# Side-chain edits in a nanobody modelled against a DUF7660 domain-containing protein

The target was a DUF7660 domain-containing protein from Actinomycetes, and the sequence used may represent a single domain of it. The site combined a largely helical surface, rich in aromatic and aliphatic residues, with the N-terminal segment and nearby loops. All structures and binding effects described here were computed, not measured.

Target sequence: MTMPAPDLSGITSRQELAAYLLRLAQRVEQGEIRQENEQSVDYVKAAAYWTRSMHGFFANQGKETPEQPDWALIAMIFSAAFIYE

Starting nanobody (VHH, 125 residues): QVQLVESGGGSVQAGGSLRLSCAASGTIGGIFVMGWFRQAPGKEREGVAALNLLEGSTYYADSVKGRFTVSLDNAKNTVYLQMNSLKPEDTALYYCAARALGRRSSGSAGSSIYWGQGTQVTVSA

The two are predicted to dock like this:
């Protein structure tokens, strides 16, 4: 009944992460994803702020915040940084 | 912050088609999922179709697979639901929904769900 949440759990290797990041960049370039943080410094800041506060994102989905980084979490940080204001 | 306005509902005979539109406005930059839900009289609201903007994936309820297509026009901030081969059981109030990341000012990366007011679809036998 609830809106589906993003699930990047299929990203389990550095090769899959790299492929995902290239697709993500393509989608931004093609206008499929809004780029709210157009300057690279602002993008990095957004990544930092989202990472510090990510517990809210996982809690809204009934999930624990990951205790260890993995490839999927890295993919999520890169994705969120484009749109986290 | 995010306002969603549906349109395109109406009455159609079984086998017909309709296209629903949902225009998003406001602080739409954080939206990462958009989709459609429906609620028939006396039933619980159910998910119909969704587009995950971060993963690029689509989701469809089994009852509509192959008949409904969700799509997005980012330039117009509008999500569409193309409904083909409509059946009387598709009769429902259709809601647009969006999930957006929380804002930095809240101190949390949580997310919020926004809903439109709904548009009626009626399919007669």
């Amino acid at each position: 009944m609830t809106m589906p949440a993003p699930d990047l759990s299929g990203i389990t290797s550095r090769q899959e992460l790299a492929a995902y990041l290239l697709r993500l960049a393509q989608r931004v370039e093609q206008g499929e994803i809004r780029q709210e943080n157009e300057q690279s410094v602002d993008y990095v800041k957004a990544a930092a702020y989202w990472t510090r506060s990510m517990h809210g994102f996982f809690a809204n989905q009934g999930k624990e915040t990951p205790e260890q980084p993995d490839w999927a979490l890295i993919a999520m940080i890169f994705s969120a940084a484009f749109i986290y204001e | 912050q995010v306002q969603l306005v549906e349109s395109g509902g109406g009455s159609v005979q079984a086998g017909g088609s309709l296209r629903l539109s949902c225009a998003a406005s406001g602080t739409i930059g954080g939206i990462f999922v958009m989709g459609w839900f429906r609620q028939a009289p006396g039933k619980e609201r159910e998910g119909v179709a969704a587009l995950n903007l971060l993963e690029g994936s689509t989701y469809y309820a089994d009852s509509v697979k192959g008949r409904f297509t969700v799509s997005l026009d980012n330039a117009k901030n509008t999500v569409y639901l193309q409904m083909n081969s409509l059946k009387p059981e598709d009769t429902a109030l259709y809601y647009c929904a969006a999930r957006a990341l929380g804002r930095r000012s809240s101190g949390s990366a949580g997310s919020s769900i926004y809903w439109g007011q709904g548009t009626q679809v009626t399919v007669s036998a």

Residues were numbered sequentially along each chain, without an antibody numbering scheme. Every edit was made in the nanobody, and each mutant was built from and compared with the working design, meaning the best design up to that point.

## R99D

Our model suggested that R99D left recognition of the target about the same. In CDR3, R99 had lain against target M3 and hydrogen-bonded to its backbone, whereas aspartate kept only the side-chain contact. Binder R104 also lost its hydrogen bonds to target N37 and Y84 and its contact with A46. These losses did not explain the neutral result, and the starting sequence remained the working design.

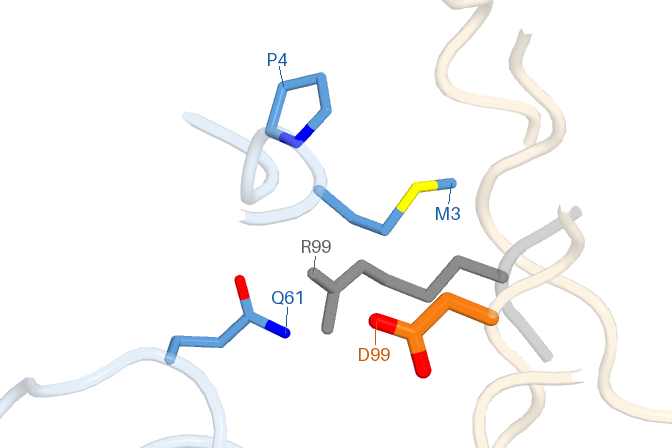
R99D near target M3, P4 and Q61, with the old side chain in gray, the new one in orange and target residues in blue. Only one of the repeated predictions is pictured each time, with dashes for its possible hydrogen bonds; some don't hold up in repeat predictions, and the text doesn't count them.

## G110R

Under G110R, predicted binding was better. The CDR3 glycine had only grazed target G56, F57 and N60, while arginine rested against G56. Neighbouring binder A109 gained a backbone-to-backbone hydrogen bond with target F57, although binder R103 lost its salt bridge to target E85. A long side chain could plausibly cover the helix surface left exposed by the target's glycine and settle the loop there. G110R entered the working design.

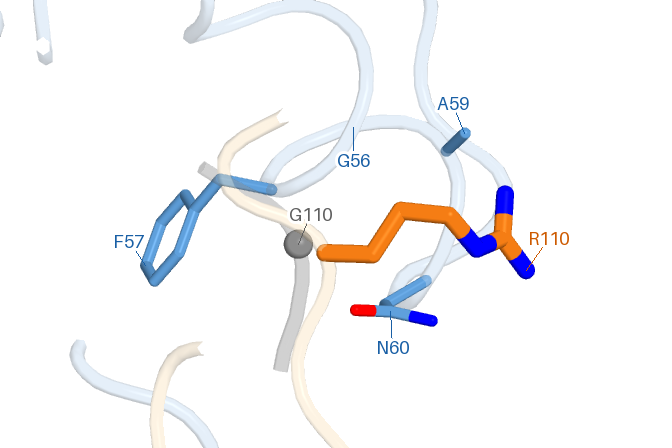
G110R beside target G56, F57, A59 and N60.

## G30Y

The computed effect of G30Y on binding, judged against the working design, was a large reduction. G30 in CDR1 had made only marginal contact with target I83, and with tyrosine the complex could not be modelled with confidence. There may have been no room for a ring, or the loop may have needed a backbone conformation that favors glycine. G30 was retained.

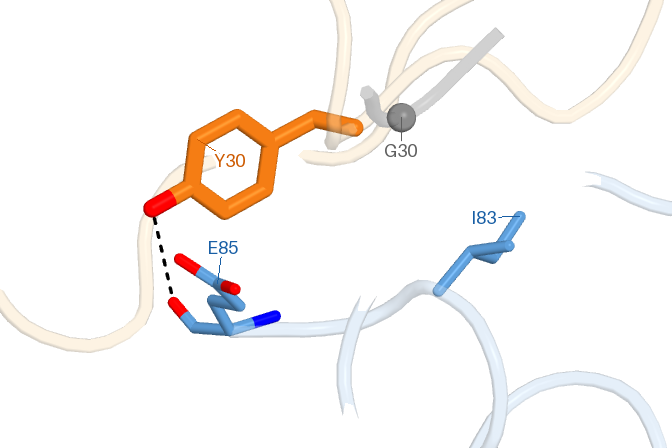
G30Y near target I83 and E85.

## R104Y

With R104Y, the nanobody was expected to bind the target less well. The CDR3 arginine had contacted target A46, Y49, Y84 and E85 and hydrogen-bonded to the Y84 backbone. Tyrosine kept the packing against Y49, Y84 and E85 but lost both A46 and the hydrogen bond. At target R34, binder N74 gained a backbone hydrogen bond and binder I28 lost contact. Arginine's flexible reach and positive charge probably suited this aromatic patch with its acidic neighbour better, and R104 stayed.

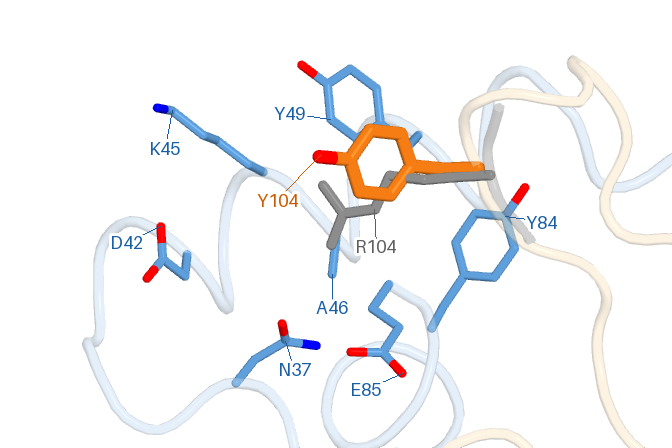
R104Y among target N37, A46, Y49, Y84 and E85.

## S111I

S111I amounted to a major downgrade in predicted binding. S111 in CDR3 had hydrogen-bonded to target N60 through both its backbone and its side chain, and the mutant gave no reliable binding pose. Isoleucine lacks the hydroxyl and adds branched bulk, either of which could have disrupted this close polar contact. The edit was dropped.

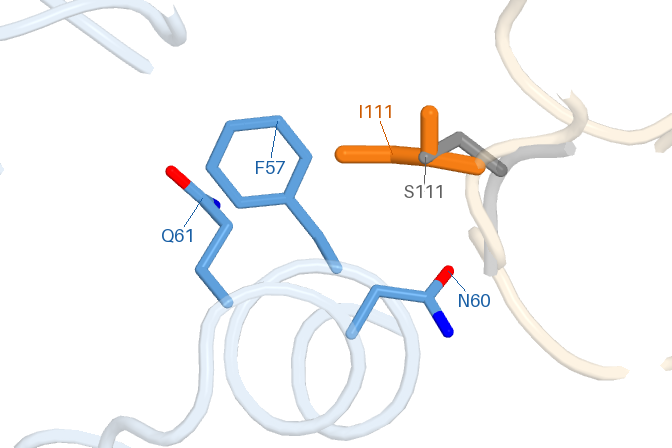
S111I next to target F57, N60 and Q61.

## V33L

Our model suggested that V33L severely hindered recognition of the target. V33 in CDR1 had packed against target M3, but with leucine the nanobody could not be placed confidently. Both side chains are hydrophobic, so shape was the likelier problem: the longer leucine may have crowded the space occupied by the target's N-terminal segment. V33 was kept.

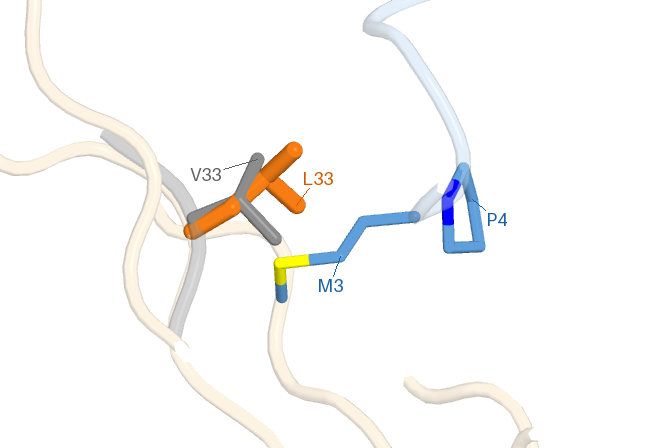
V33L beside target M3 and P4.

## G56P

Under G56P, modelled binding was essentially unaffected. This CDR2 position went from brushing target R27 to packing against it. Binder L54 gained contact with target P6, while binder Y59 lost contact with target P4. The loop apparently tolerated a rigid proline without net benefit, and the working design was unchanged.

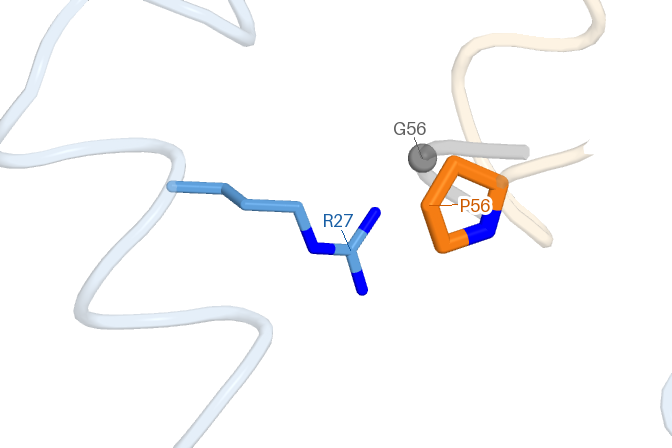
Binder edit G56P next to target R27.

## M34L and L54I

The predicted effect of M34L with L54I was an improvement in binding. In CDR1, M34 had no persistent target contact, and leucine only just reached target M3. In CDR2, isoleucine preserved the backbone hydrogen bonds that L54 had made to target Y20 and R27, and its packing shifted from target S79 and I83 to P6, L8, M76 and S79.

Binder F32 picked up target I83, and binder N74 and R99 gained hydrogen bonds to target R34 and the M3 backbone, respectively. Binder Y59 lost target P4. Isoleucine may have fitted the hydrophobic space between the N-terminal segment and the helix more fully, but neither edit was tested alone. Both were carried forward.

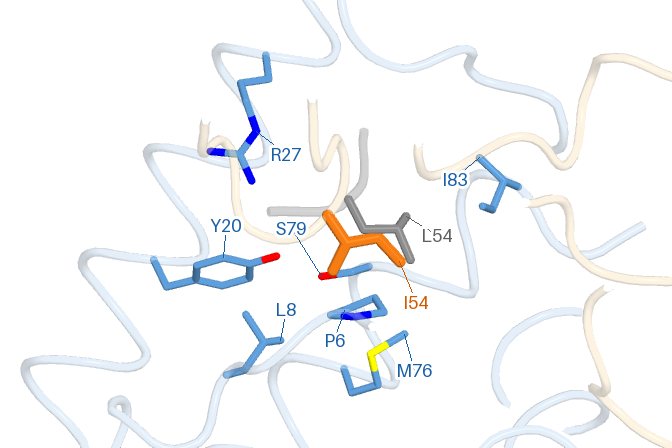
L54I among target P6, L8, Y20, R27, M76, S79 and I83.

## L101F

With L101F, the nanobody was predicted to bind better. The CDR3 leucine had touched target I83 and Y84. Phenylalanine kept both and extended to target W50 and A80, although binder F32 gave up its contact with I83. The broader ring probably filled this aromatic and aliphatic patch between helices more completely. L101F joined the working design.

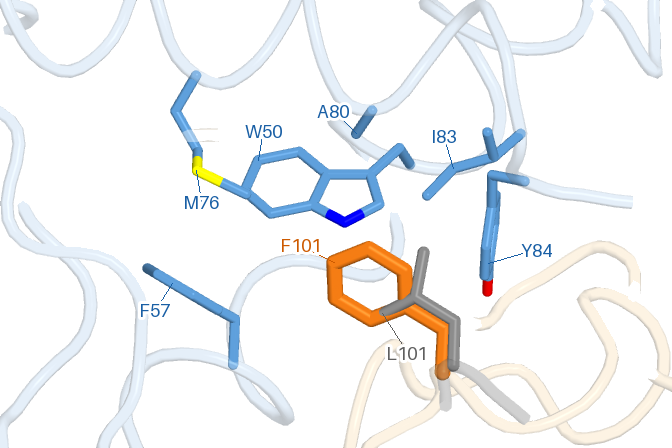
L101F surrounded by target W50, F57, M76, A80, I83 and Y84.

## R99V

R99V represented a downgrade in computed binding. Valine still packed against target M3 but could not replace the arginine's hydrogen bond to the M3 backbone, and binder Y59 lost contact with target M1. Because R99D had lost the same bond without a penalty in an earlier background, the bond alone was an insufficient explanation. The position may have preferred a polar side chain, or the intervening edits may have changed its importance. R99 was retained.

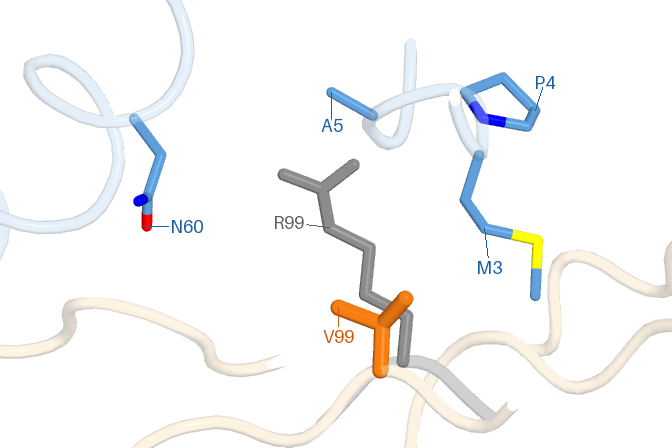
R99V near target M3, P4, A5 and N60.

## I28E and A109M

Our model suggested that I28E with A109M greatly impaired recognition of the target. In CDR1, I28 had lain against target R34, whereas glutamate left R34 and made only faint contact with target E85, a like charge. In CDR3, methionine kept the packing of A109 against target W50, S53 and Y84 and added F57, but the backbone-to-backbone hydrogen bonds with S53 and F57 disappeared.

Binder F32 gained contact with target F57, while binder N74 and R99 lost hydrogen bonds to target R34 and M3. The bulkier methionine may have lifted the loop off the helix, though the two edits could not be separated. Neither was kept.

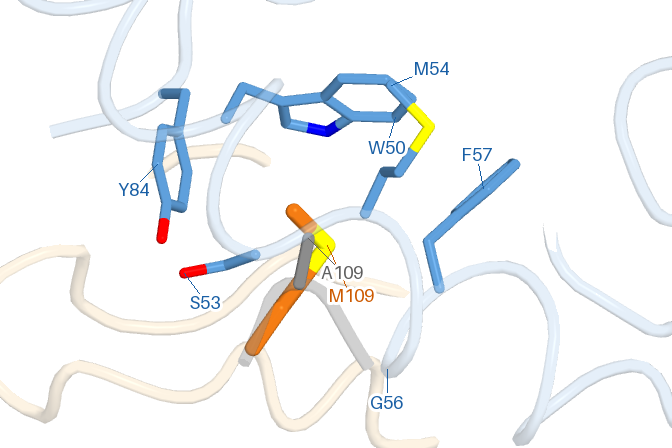
A109M against target W50, S53, M54, G56, F57 and Y84.

## A98W and R99L

Under the paired CDR3 edits A98W and R99L, predicted binding was worse. A98 had been in slight contact with target M3, and tryptophan found no lasting partner on the target. Leucine at 99 packed against M3 without the backbone hydrogen bond, and binder N74 lost its bond to target R34. The result resembled that of R99V, but the tryptophan could also have contributed. Both edits were discarded.

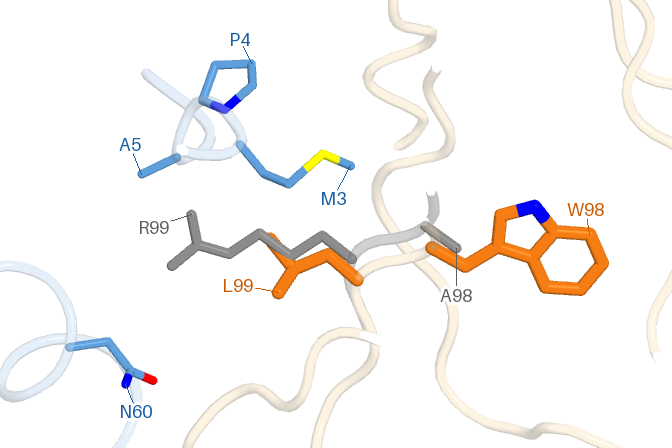
A98W and R99L near target M3, P4, A5 and N60.

## A97V

The modelled effect of A97V on binding was roughly neutral. At the base of CDR3, alanine and valine both packed against target M3, so the two extra methyl groups reached no new partner. Binder Y59 lost contact with target M1, and binder N74 lost its hydrogen bond to target R34, at no evident net cost. The working design kept A97.

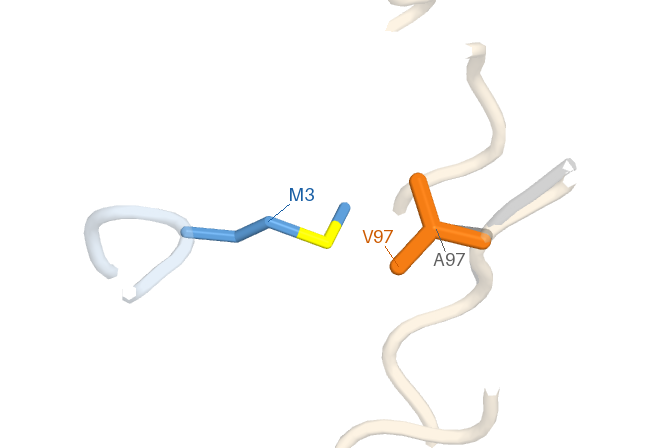
A97V beside target M3.

## I28T and S108P

With I28T and S108P, the nanobody was expected to bind less well. Threonine in CDR1 exchanged the packing of I28 against target R34 for a hydrogen bond. In CDR3, S108 had skimmed target S53, H55, G56 and Y84, whereas proline packed against H55. Binder G107 lost its backbone hydrogen bond to target S53, binder N74 its bond to target R34, and binder Y59 its contact with target M1. Proline may have constrained the loop unfavorably, but either edit could have been responsible, and neither was adopted.

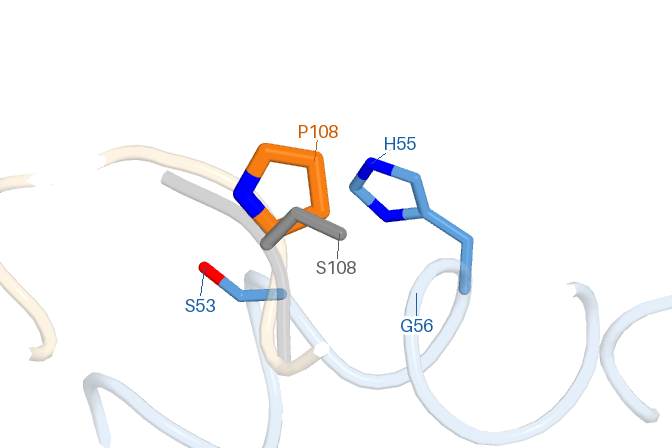
S108P near target S53, H55 and G56.

## E55R

E55R was a steep downgrade in predicted binding. The CDR2 glutamate had packed against target P6 and D7 and hydrogen-bonded to the D7 backbone. The mutant adopted a different pose, in which arginine formed a salt bridge with target D70 and contacted A72 and M76. Arginine cannot accept a hydrogen bond from a backbone amide as a carboxylate can, so the charge reversal may have removed an anchor for the original pose. E55 stayed.

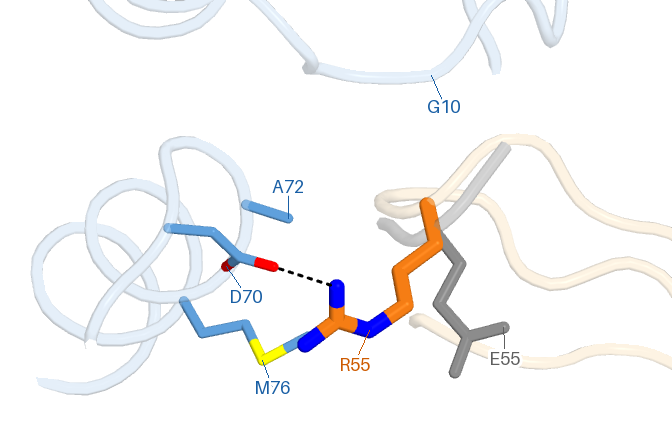
E55R near target D70, A72 and M76, with the old binder laid onto the new pose.

## Y59A

Our model suggested that Y59A made little difference to recognition of the target. The CDR2 tyrosine had rested against target M1, which alanine scarcely reached. Binder V33 and A50 gained contact with target P4, while binder R99 lost its hydrogen bond to the M3 backbone. The target's N-terminal segment may have shifted enough to compensate for the missing ring. The edit was not carried forward.

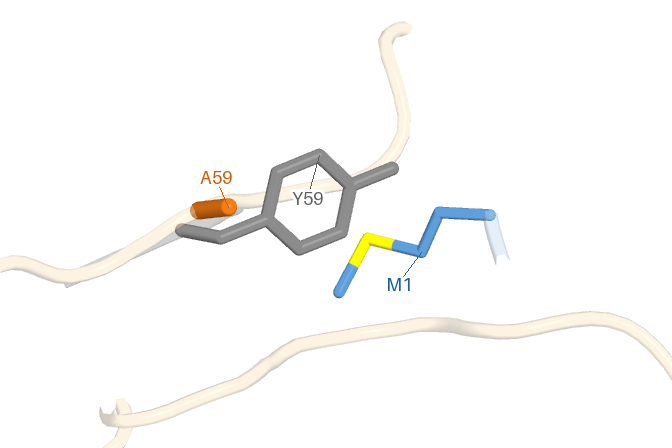
Y59A next to target M1.

## G107T

Under G107T, computed binding was worse. The backbone of this CDR3 residue had hydrogen-bonded to target S53, and with threonine it bonded to target H55 instead. A β-branched residue has less backbone freedom than glycine and may have moved the loop out of its preferred position on the helix. G107 was retained.

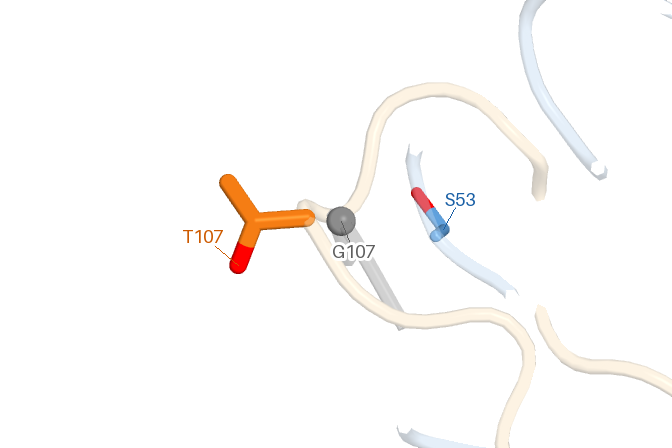
G107T near target S53.

## The final design

The best design overall carried M34L, L54I, L101F and G110R. It was predicted to bind far better than the starting nanobody, and its interface was modelled with moderate confidence.

Final sequence: QVQLVESGGGSVQAGGSLRLSCAASGTIGGIFVLGWFRQAPGKEREGVAALNLIEGSTYYADSVKGRFTVSLDNAKNTVYLQMNSLKPEDTALYYCAARAFGRRSSGSARSSIYWGQGTQVTVSA

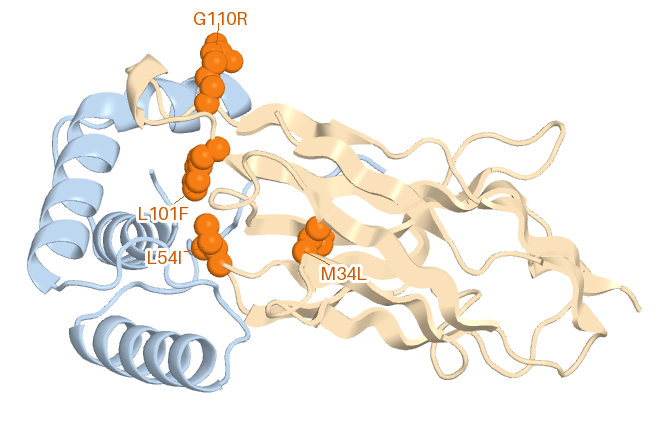
The final complex, with the target in pale blue, the binder in pale orange and the side chains that differ from the start as orange spheres.

## What the predictions favored for this target

The predictions favored well-fitted hydrophobic side chains at two places. One was an aromatic ring at binder position 101, against target W50, A80, I83 and Y84. The other was isoleucine at 54, against target P6, L8, M76 and S79, although it was tested only alongside M34L.

Along the target helix from S53 to N60, the preferred CDR3 had small residues at 107, 109 and 111, which hydrogen-bonded to the helix, and a long arginine at 110. The evidence for alanine at 109 came only from a double mutant. Arginine was also favored at 104, beside target Y84 and E85. The target's N-terminal segment was best met by valine at binder position 33, glutamate at 55 and, in the later designs, arginine at 99. Binder positions 56, 59 and 97 tolerated the edits tried.

The predictions argued against added bulk at binder positions 30, 33, 107 and 111, charge reversal at 55, tyrosine at 104 and aliphatic replacements at 99. A new salt bridge or an extra packing contact was a poor guide by itself, since several mutants gained one while losing hydrogen bonds to the target's backbone and were predicted to bind worse.